The target is a GNAT family acetyltransferase from Streptococcus.

Target sequence: MIRPARLSDCTQLVPLYADLGYPMEAAEIREILRNLLAQPDYAFLVMEEENQLLGFIVHTKLYFVERRGSYHRILALVVAKEHRHKGVATALVNAVKESAQRDGSKALALNSGINEQRRGAHAFYEQYGFEKGTFGFAYSLD

Starting nanobody, numbered sequentially like the target: DVQLQESGGGLVQAGGSLRLSCAASGSSVSNMWLGWWRQAPGKEREFVARIDSEDFTALADSVKGRFTISIDSAENTLALQMNRLKPEDTAVYYCFADLAPRYWGQGTQVTVSS

Folding the sequences together gives this model.
Amino acid sequence: MIRPARLSDCTQLVPLYADLGYPMEAAEIREILRNLLAQPDYAFLVMEEENQLLGFIVHTKLYFVERRGSYHRILALVVAKEHRHKGVATALVNAVKESAQRDGSKALALNSGINEQRRGAHAFYEQYGFEKGTFGFAYSLD
Amino acid sequence: DVQLQESGGGLVQAGGSLRLSCAASGSSVSNMWLGWWRQAPGKEREFVARIDSEDFTALADSVKGRFTISIDSAENTLALQMNRLKPEDTAVYYCFADLAPRYWGQGTQVTVSS
Repeated sequence: MIRPARLSDCTQLVPLYADLGYPMEAAEIREILRNLLAQPDYAFLVMEEENQLLGFIVHTKLYFVERRGSYHRILALVVAKEHRHKGVATALVNAVKESAQRDGSKALALNSGINEQRRGAHAFYEQYGFEKGTFGFAYSLD
Repeated sequence: DVQLQESGGGLVQAGGSLRLSCAASGSSVSNMWLGWWRQAPGKEREFVARIDSEDFTALADSVKGRFTISIDSAENTLALQMNRLKPEDTAVYYCFADLAPRYWGQGTQVTVSS
């Protein structure tokens, strides 16, 4: 079952955040959830079966600058290592696609890292139907 | 396949109160974020309030201290208690449910006269 995340999910999210490549403690995840769940355009979805979280997807609605309309950006997608190849990632992306279609959005977009641990994610997105085409740039303000 | 039905709208004088209700069917409210948006004539929709099954709430600054949102899991309903109403609260109020995807009700009119 795919549903919105709750603050009480923070404990089960610890191993999923580690699988995403961002290990952190439940207390820190709880504060991230508190902030994100307060934002009207953010969605944090989990796939749950038998009280276990199999994966999650986070996305937000954005608006184009170069034309009228909106799209959804996928900010994170992870499936628990022990539950991979069971269609969880496809189900999570399908949920975002359906939400985007209902609000009249024109596209889904994401950035994925180019390093070696992200190669499986690149293959999944290409098989799903995403096109590669741009570089991402970041500037730290620390 | 979630369906939402709003009720409780109407005409009220400034300073008065109304209670909106939203009945959900097709899924349990315990699996959703539920809430309200509103749209005044000639304006864009504006977020009002939302709640989840663990009573985590978020309210727009314009309604904090005046509006209270609640869930009744036994009745599978959402309520918005609106106190100290102002003419600027006049709008169509839409119930929403986020399960994946988001579902909307048809809206209920609230009119606050001075």

All structures and binding effects described here are inferred by computation, and none has been measured.

The starting nanobody has no reliable modelled position on the target, so its contacts are unknown. What does E54Q in CDR2 do? It underperforms in silico, and the starting design remains the reference. The variant has no reliable position either, so contacts cannot explain the cost of removing this negative charge.

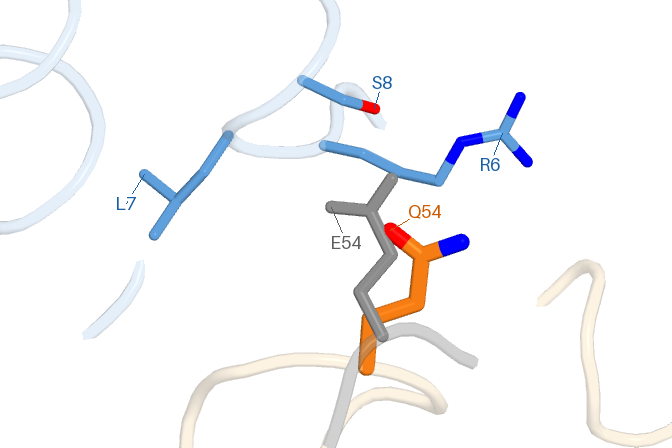
E54Q near target R6, L7 and S8, with the old side chain gray, the new one orange and target residues blue, as in all close-ups. Each close-up shows one of several predicted models, with close polar atoms joined by dashes; some don't hold up in repeat predictions, and the text doesn't count them.

Again with no contacts to go on, what comes of S30K/N31Y/D55G, spanning CDR1 and CDR2? The trio is predicted to strengthen binding greatly and becomes the reference. A defined complex emerges, with binder Y31 against target M1 and R3, while binder K30 and G55 make no lasting contact. The aromatic ring may offer those long target side chains a broad surface, but no single substitution can be credited.

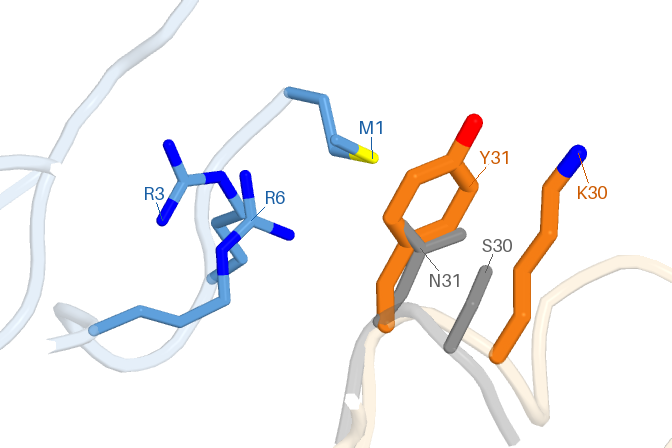
N31Y and S30K with target M1, R3 and R6.

Binder P101 in CDR3 only grazes target R102. How does P101V fare? It is predicted to be helpful and joins the reference. Valine rests against E98 and R102 on a target helix, and its neighbors adjust. Binder L99 reaches target R3, while binder A100 shifts from target S99 to I2 and moves its backbone hydrogen bond from target R102 to S99. The binder's own R102 also no longer lies near the like-charged target R102. Replacing rigid proline with a compact, branched side chain probably lets the loop seat better.

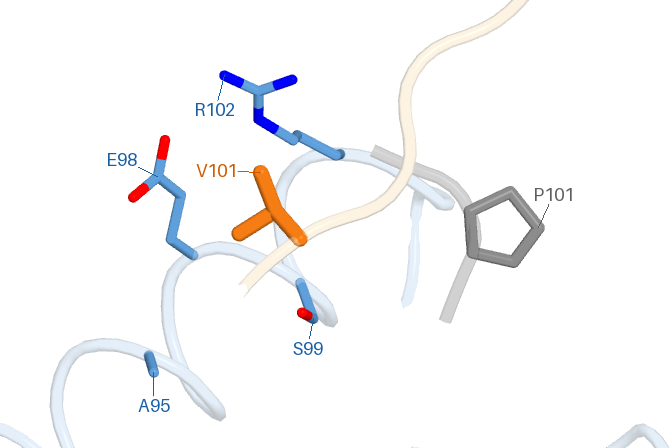
P101V with target A95, E98, S99 and R102, the old binder overlaid on the new pose.

In CDR2, binder F56 lies against target L7, R34, L37 and A38. What follows from adding a hydroxyl with F56Y? The substitution is predicted to destabilize the complex severely, and the reference keeps F56. The variant has no dependable binding mode. This largely nonpolar patch may lack room or a partner for the hydroxyl.

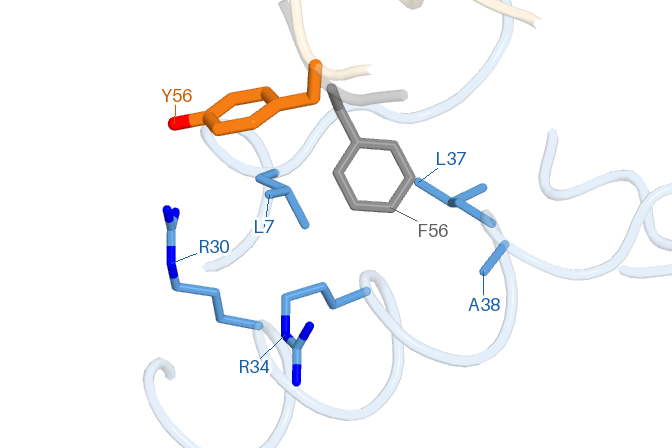
F56Y with target L7, R30, R34, L37 and A38.

Binder S28 in CDR1 just brushes target M1. What is the effect of S28L? It is predicted to be very harmful, so serine stays. No trustworthy complex remains, and the faint original contact does little to explain why.

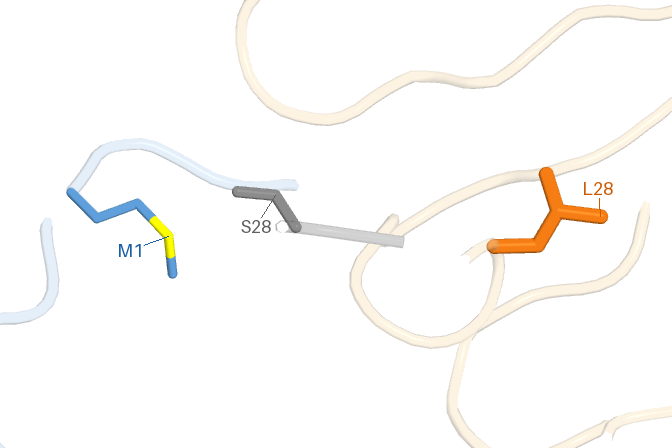
S28L with target M1, the variant overlaid on the reference pose.

Binder D98 in CDR3 has only glancing contact with target P4. How does D98P compare? This trial falls far short of the reference in silico and is dropped. The nanobody loses its defined position, perhaps because proline restricts the backbone and reshapes the loop carrying binder residues 99 to 101.

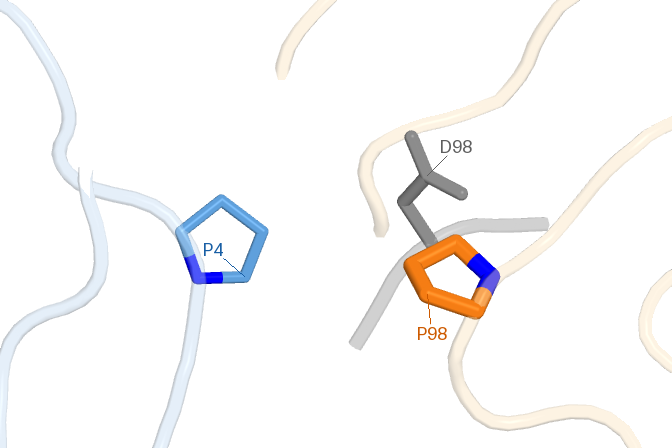
D98P with target P4, the variant overlaid on the reference pose.

Binder R50 in CDR2 hydrogen-bonds to the backbone of target L37 and Q39. What happens with R50L? Predicted binding weakens sharply, and R50 is retained. The variant cannot be placed reliably. Backbone carbonyls near the end of a helix suit a long hydrogen-bond donor, a role leucine's side chain cannot fill.

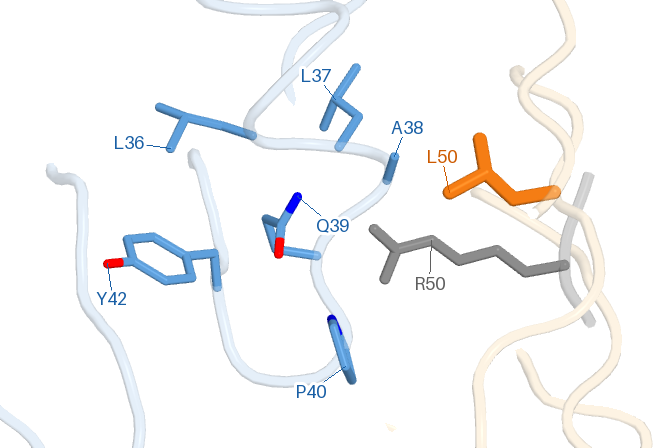
R50L with target L36 through P40 and Y42.

Binder A100 in CDR3 touches target I2, and its backbone bonds to target S99. Where does A100M lead? It is predicted to be highly harmful, leaving the reference unchanged. With no clear binding mode left, a plausible reading is that methionine is too long for a spot where the backbone approaches the target so closely.

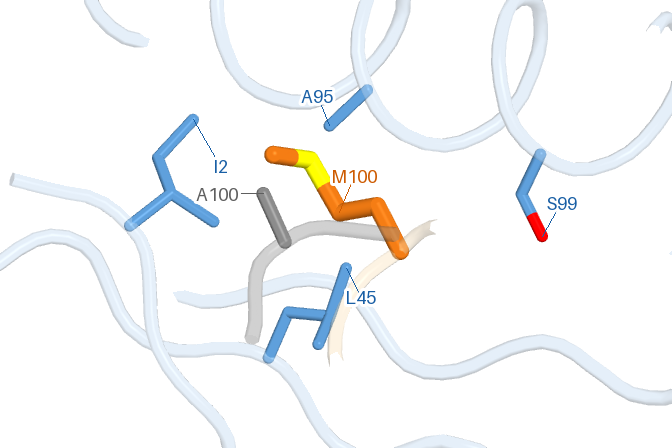
A100M with target I2, L45, A95 and S99.

Binder F56 spans target L7, R34, L37 and A38. How does the aliphatic alternative F56I do? It underperforms badly in silico and is discarded. Isoleucine reaches only target L7. Binder E54 gains a hydrogen bond to that residue's backbone, but binder R50 loses its bond to target Q39, binder A58 leaves target A38, and binder A100 loses its bond to target S99. Taken with F56Y, this suggests a patch that needs a broad, wholly nonpolar ring.

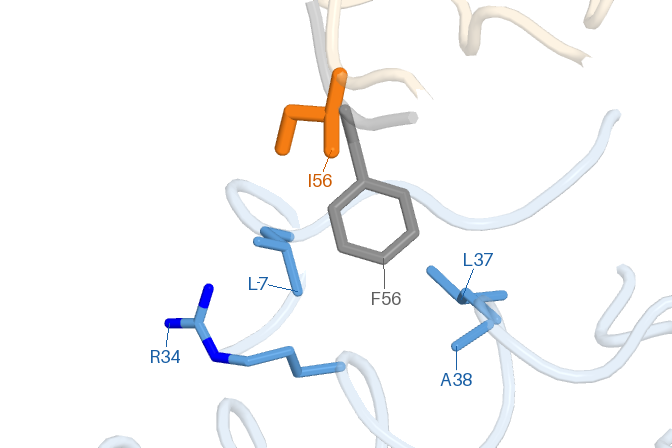
F56I with target L7, R34, L37 and A38.

Binder E54 lies against target R6, forms a salt bridge with it and hydrogen-bonds to target S8. Binder F56 covers the patch around target L37, and binder V101 meets target E98 and R102. What does E54G/F56Y/V101L do? The combination is predicted to weaken binding greatly and is not kept. No dependable complex results. F56Y was damaging alone, so the other two substitutions cannot be judged here.

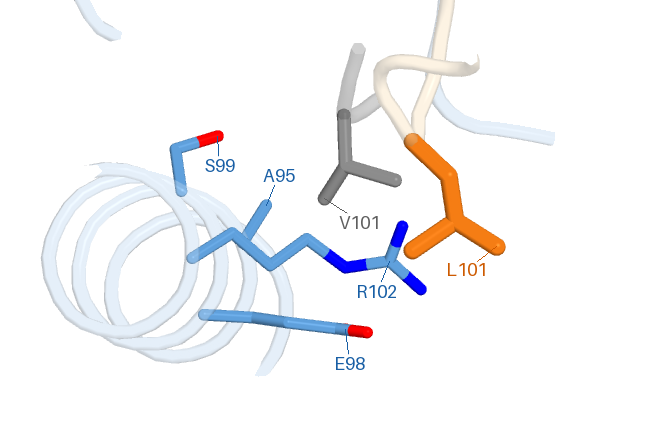
V101L with target A95, E98, S99 and R102, the variant overlaid on the reference pose.

Binder L99 in CDR3 leans on target R3. What about L99W? The complex is predicted to be strongly destabilized, so the reference keeps leucine. The nanobody's position becomes uncertain, possibly because the bulky indole does not fit beside the target's first strand.

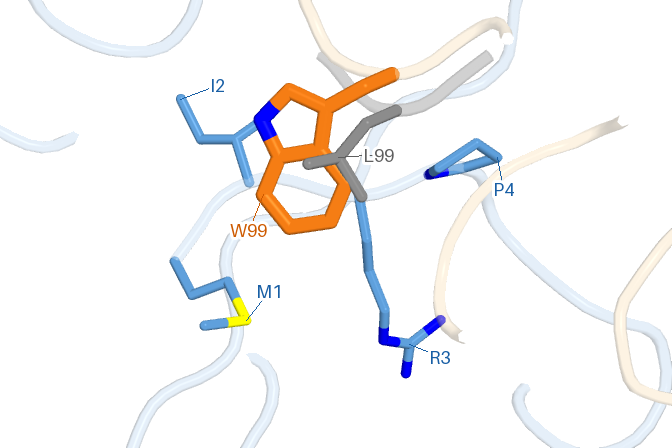
L99W with target M1, I2, R3 and P4.

Binder V101 sits against target E98 and R102, both charged. How does the polar substitution V101Q perform? It trails the reference by a wide margin in silico, and valine stays. Glutamine keeps contact with target R102 but loses E98. The site seems to reward a compact shape against the carbon-rich stems of these residues more than a flexible polar group.

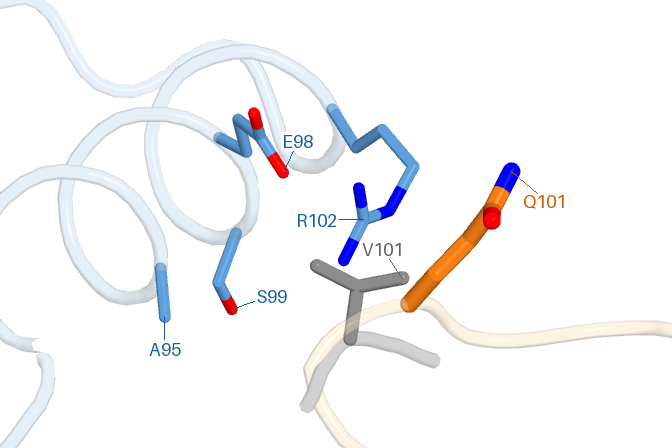
V101Q with target A95, E98, S99 and R102.

Binder A58 in CDR2 touches target A38. What results from A58E? It is predicted to be very harmful and is set aside. The variant has no settled position, and a close meeting of two alanines probably leaves little space for a larger, charged side chain.

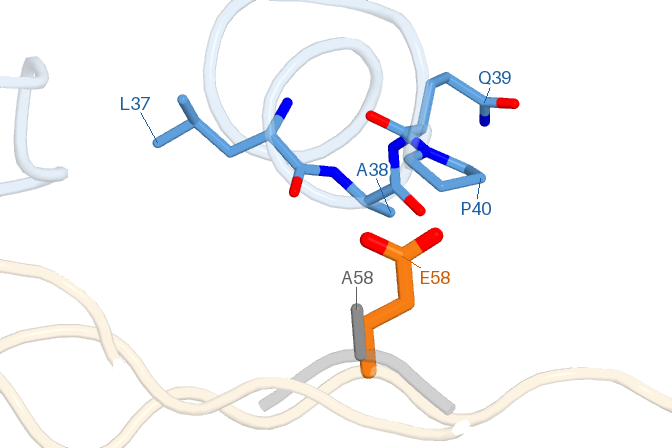
A58E with target L37 through P40, the variant overlaid on the reference pose.

Binder R50 bonds to the backbone of target L37 and Q39, binder L99 touches target R3, and binder V101 touches target E98 and R102. How does R50D/L99Y/V101L turn out? Predicted binding is far weaker, and the reference stands. No reliable complex is modelled. Losing the arginine and enlarging position 99 both echo earlier setbacks, but the blame cannot be divided.

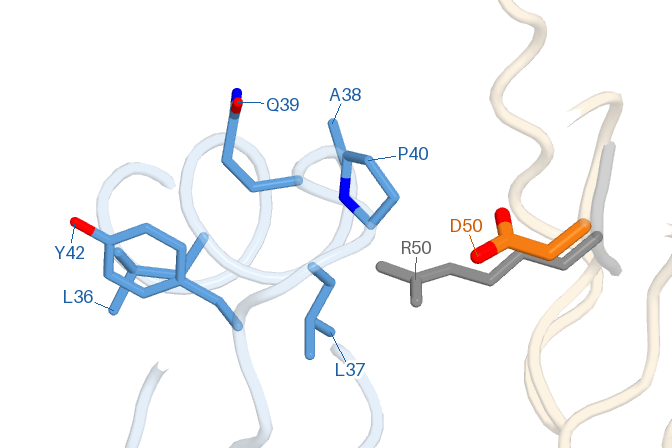
R50D with target L36 through P40 and Y42, the variant overlaid on the reference pose.

Binder E54 pairs with target R6 and hydrogen-bonds to target S8. What is the consequence of E54Y? It is predicted to destabilize the complex heavily, so glutamate remains. The binding mode becomes undefined. Tyrosine cannot form the salt bridge, and since glutamine also underperformed in the starting design, the negative charge probably matters.

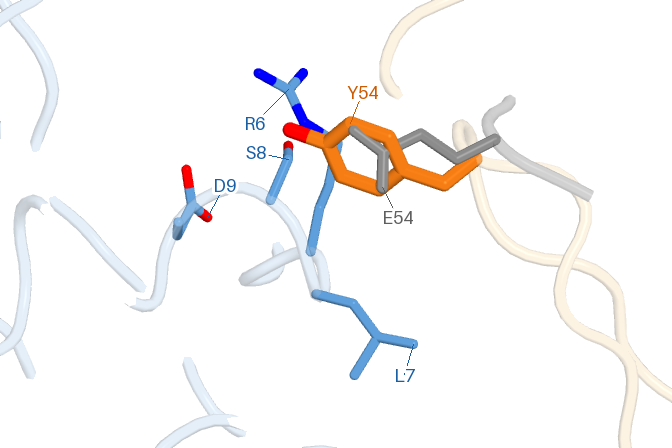
E54Y with target R6, L7, S8 and D9, the variant overlaid on the reference pose.

Binder T57 in CDR2 has no persistent contact with the target. What does T57I bring? It outperforms the reference in silico and is carried forward. Isoleucine makes no lasting contact either, so the interface does not explain the gain. It might help position its binder neighbors F56 and A58.

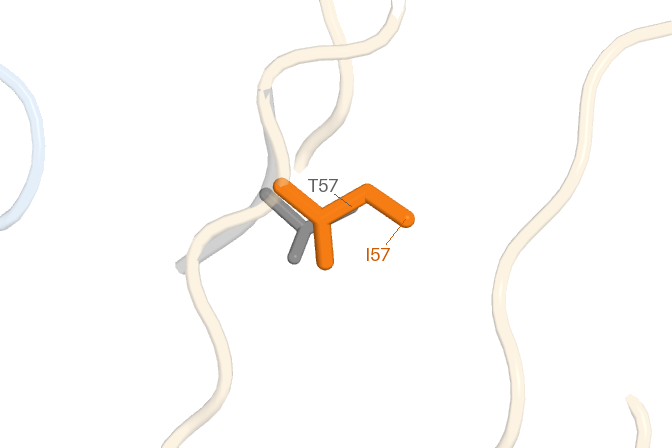
T57I, with no target residue close enough to be drawn.

Binder W33 in CDR1 lies against target P4 and L37. How does W33Q fare? It is predicted to strengthen binding and enters the reference. Glutamine keeps the contact with target P4 and gives up L37, while binder E54 gains a hydrogen bond to the backbone of target L7. A slimmer side chain may let CDR2 settle better, though that bond also appeared with F56I and so cannot guarantee a gain.

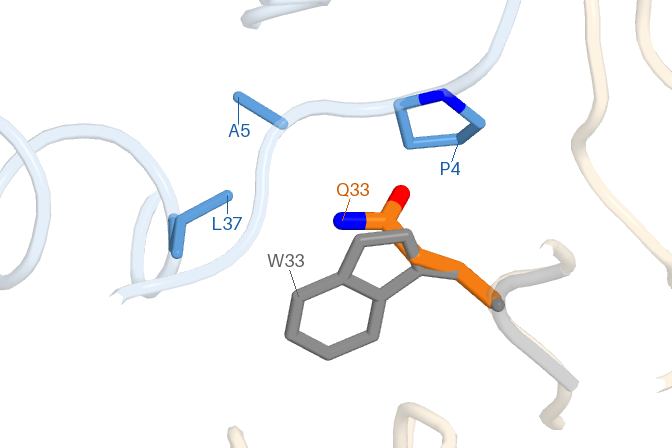
W33Q with target P4, A5 and L37.

The best design carries S30K/N31Y/W33Q/D55G/T57I/P101V. It far outperforms the starting nanobody in silico and has a confidently modelled interface.

Final sequence: DVQLQESGGGLVQAGGSLRLSCAASGSSVKYMQLGWWRQAPGKEREFVARIDSEGFIALADSVKGRFTISIDSAENTLALQMNRLKPEDTAVYYCFADLAVRYWGQGTQVTVSS

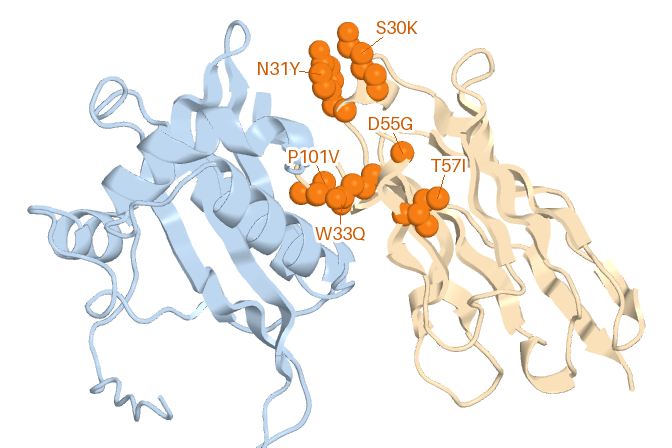
The final complex, with the target pale blue, the binder pale orange and side chains that differ from the start as orange spheres.

For this target, the predictions favor a CDR2 with phenylalanine at 56 over target L7, R34, L37 and A38, glutamate at 54 beside target R6 and S8, arginine at 50 bonding to the target L37 backbone, and a small residue at 58 facing target A38. In CDR3 they favor modest nonpolar side chains: L99 on target R3, A100 on target I2, and V101 on target E98 and R102. In CDR1, glutamine is preferred to tryptophan at 33 beside target P4, and Y31 covers target M1 and R3, though it was never tested alone. Framework W37 and F47 meet target P40 but were not varied, and isoleucine is favored at binder position 57 despite making no steady contact.

The predictions argue against removing the binder's charges at 50 and 54, replacing F56 even with a close relative, adding bulk at 28, 58, 99 or 100, and placing proline at 98 or proline or glutamine at 101.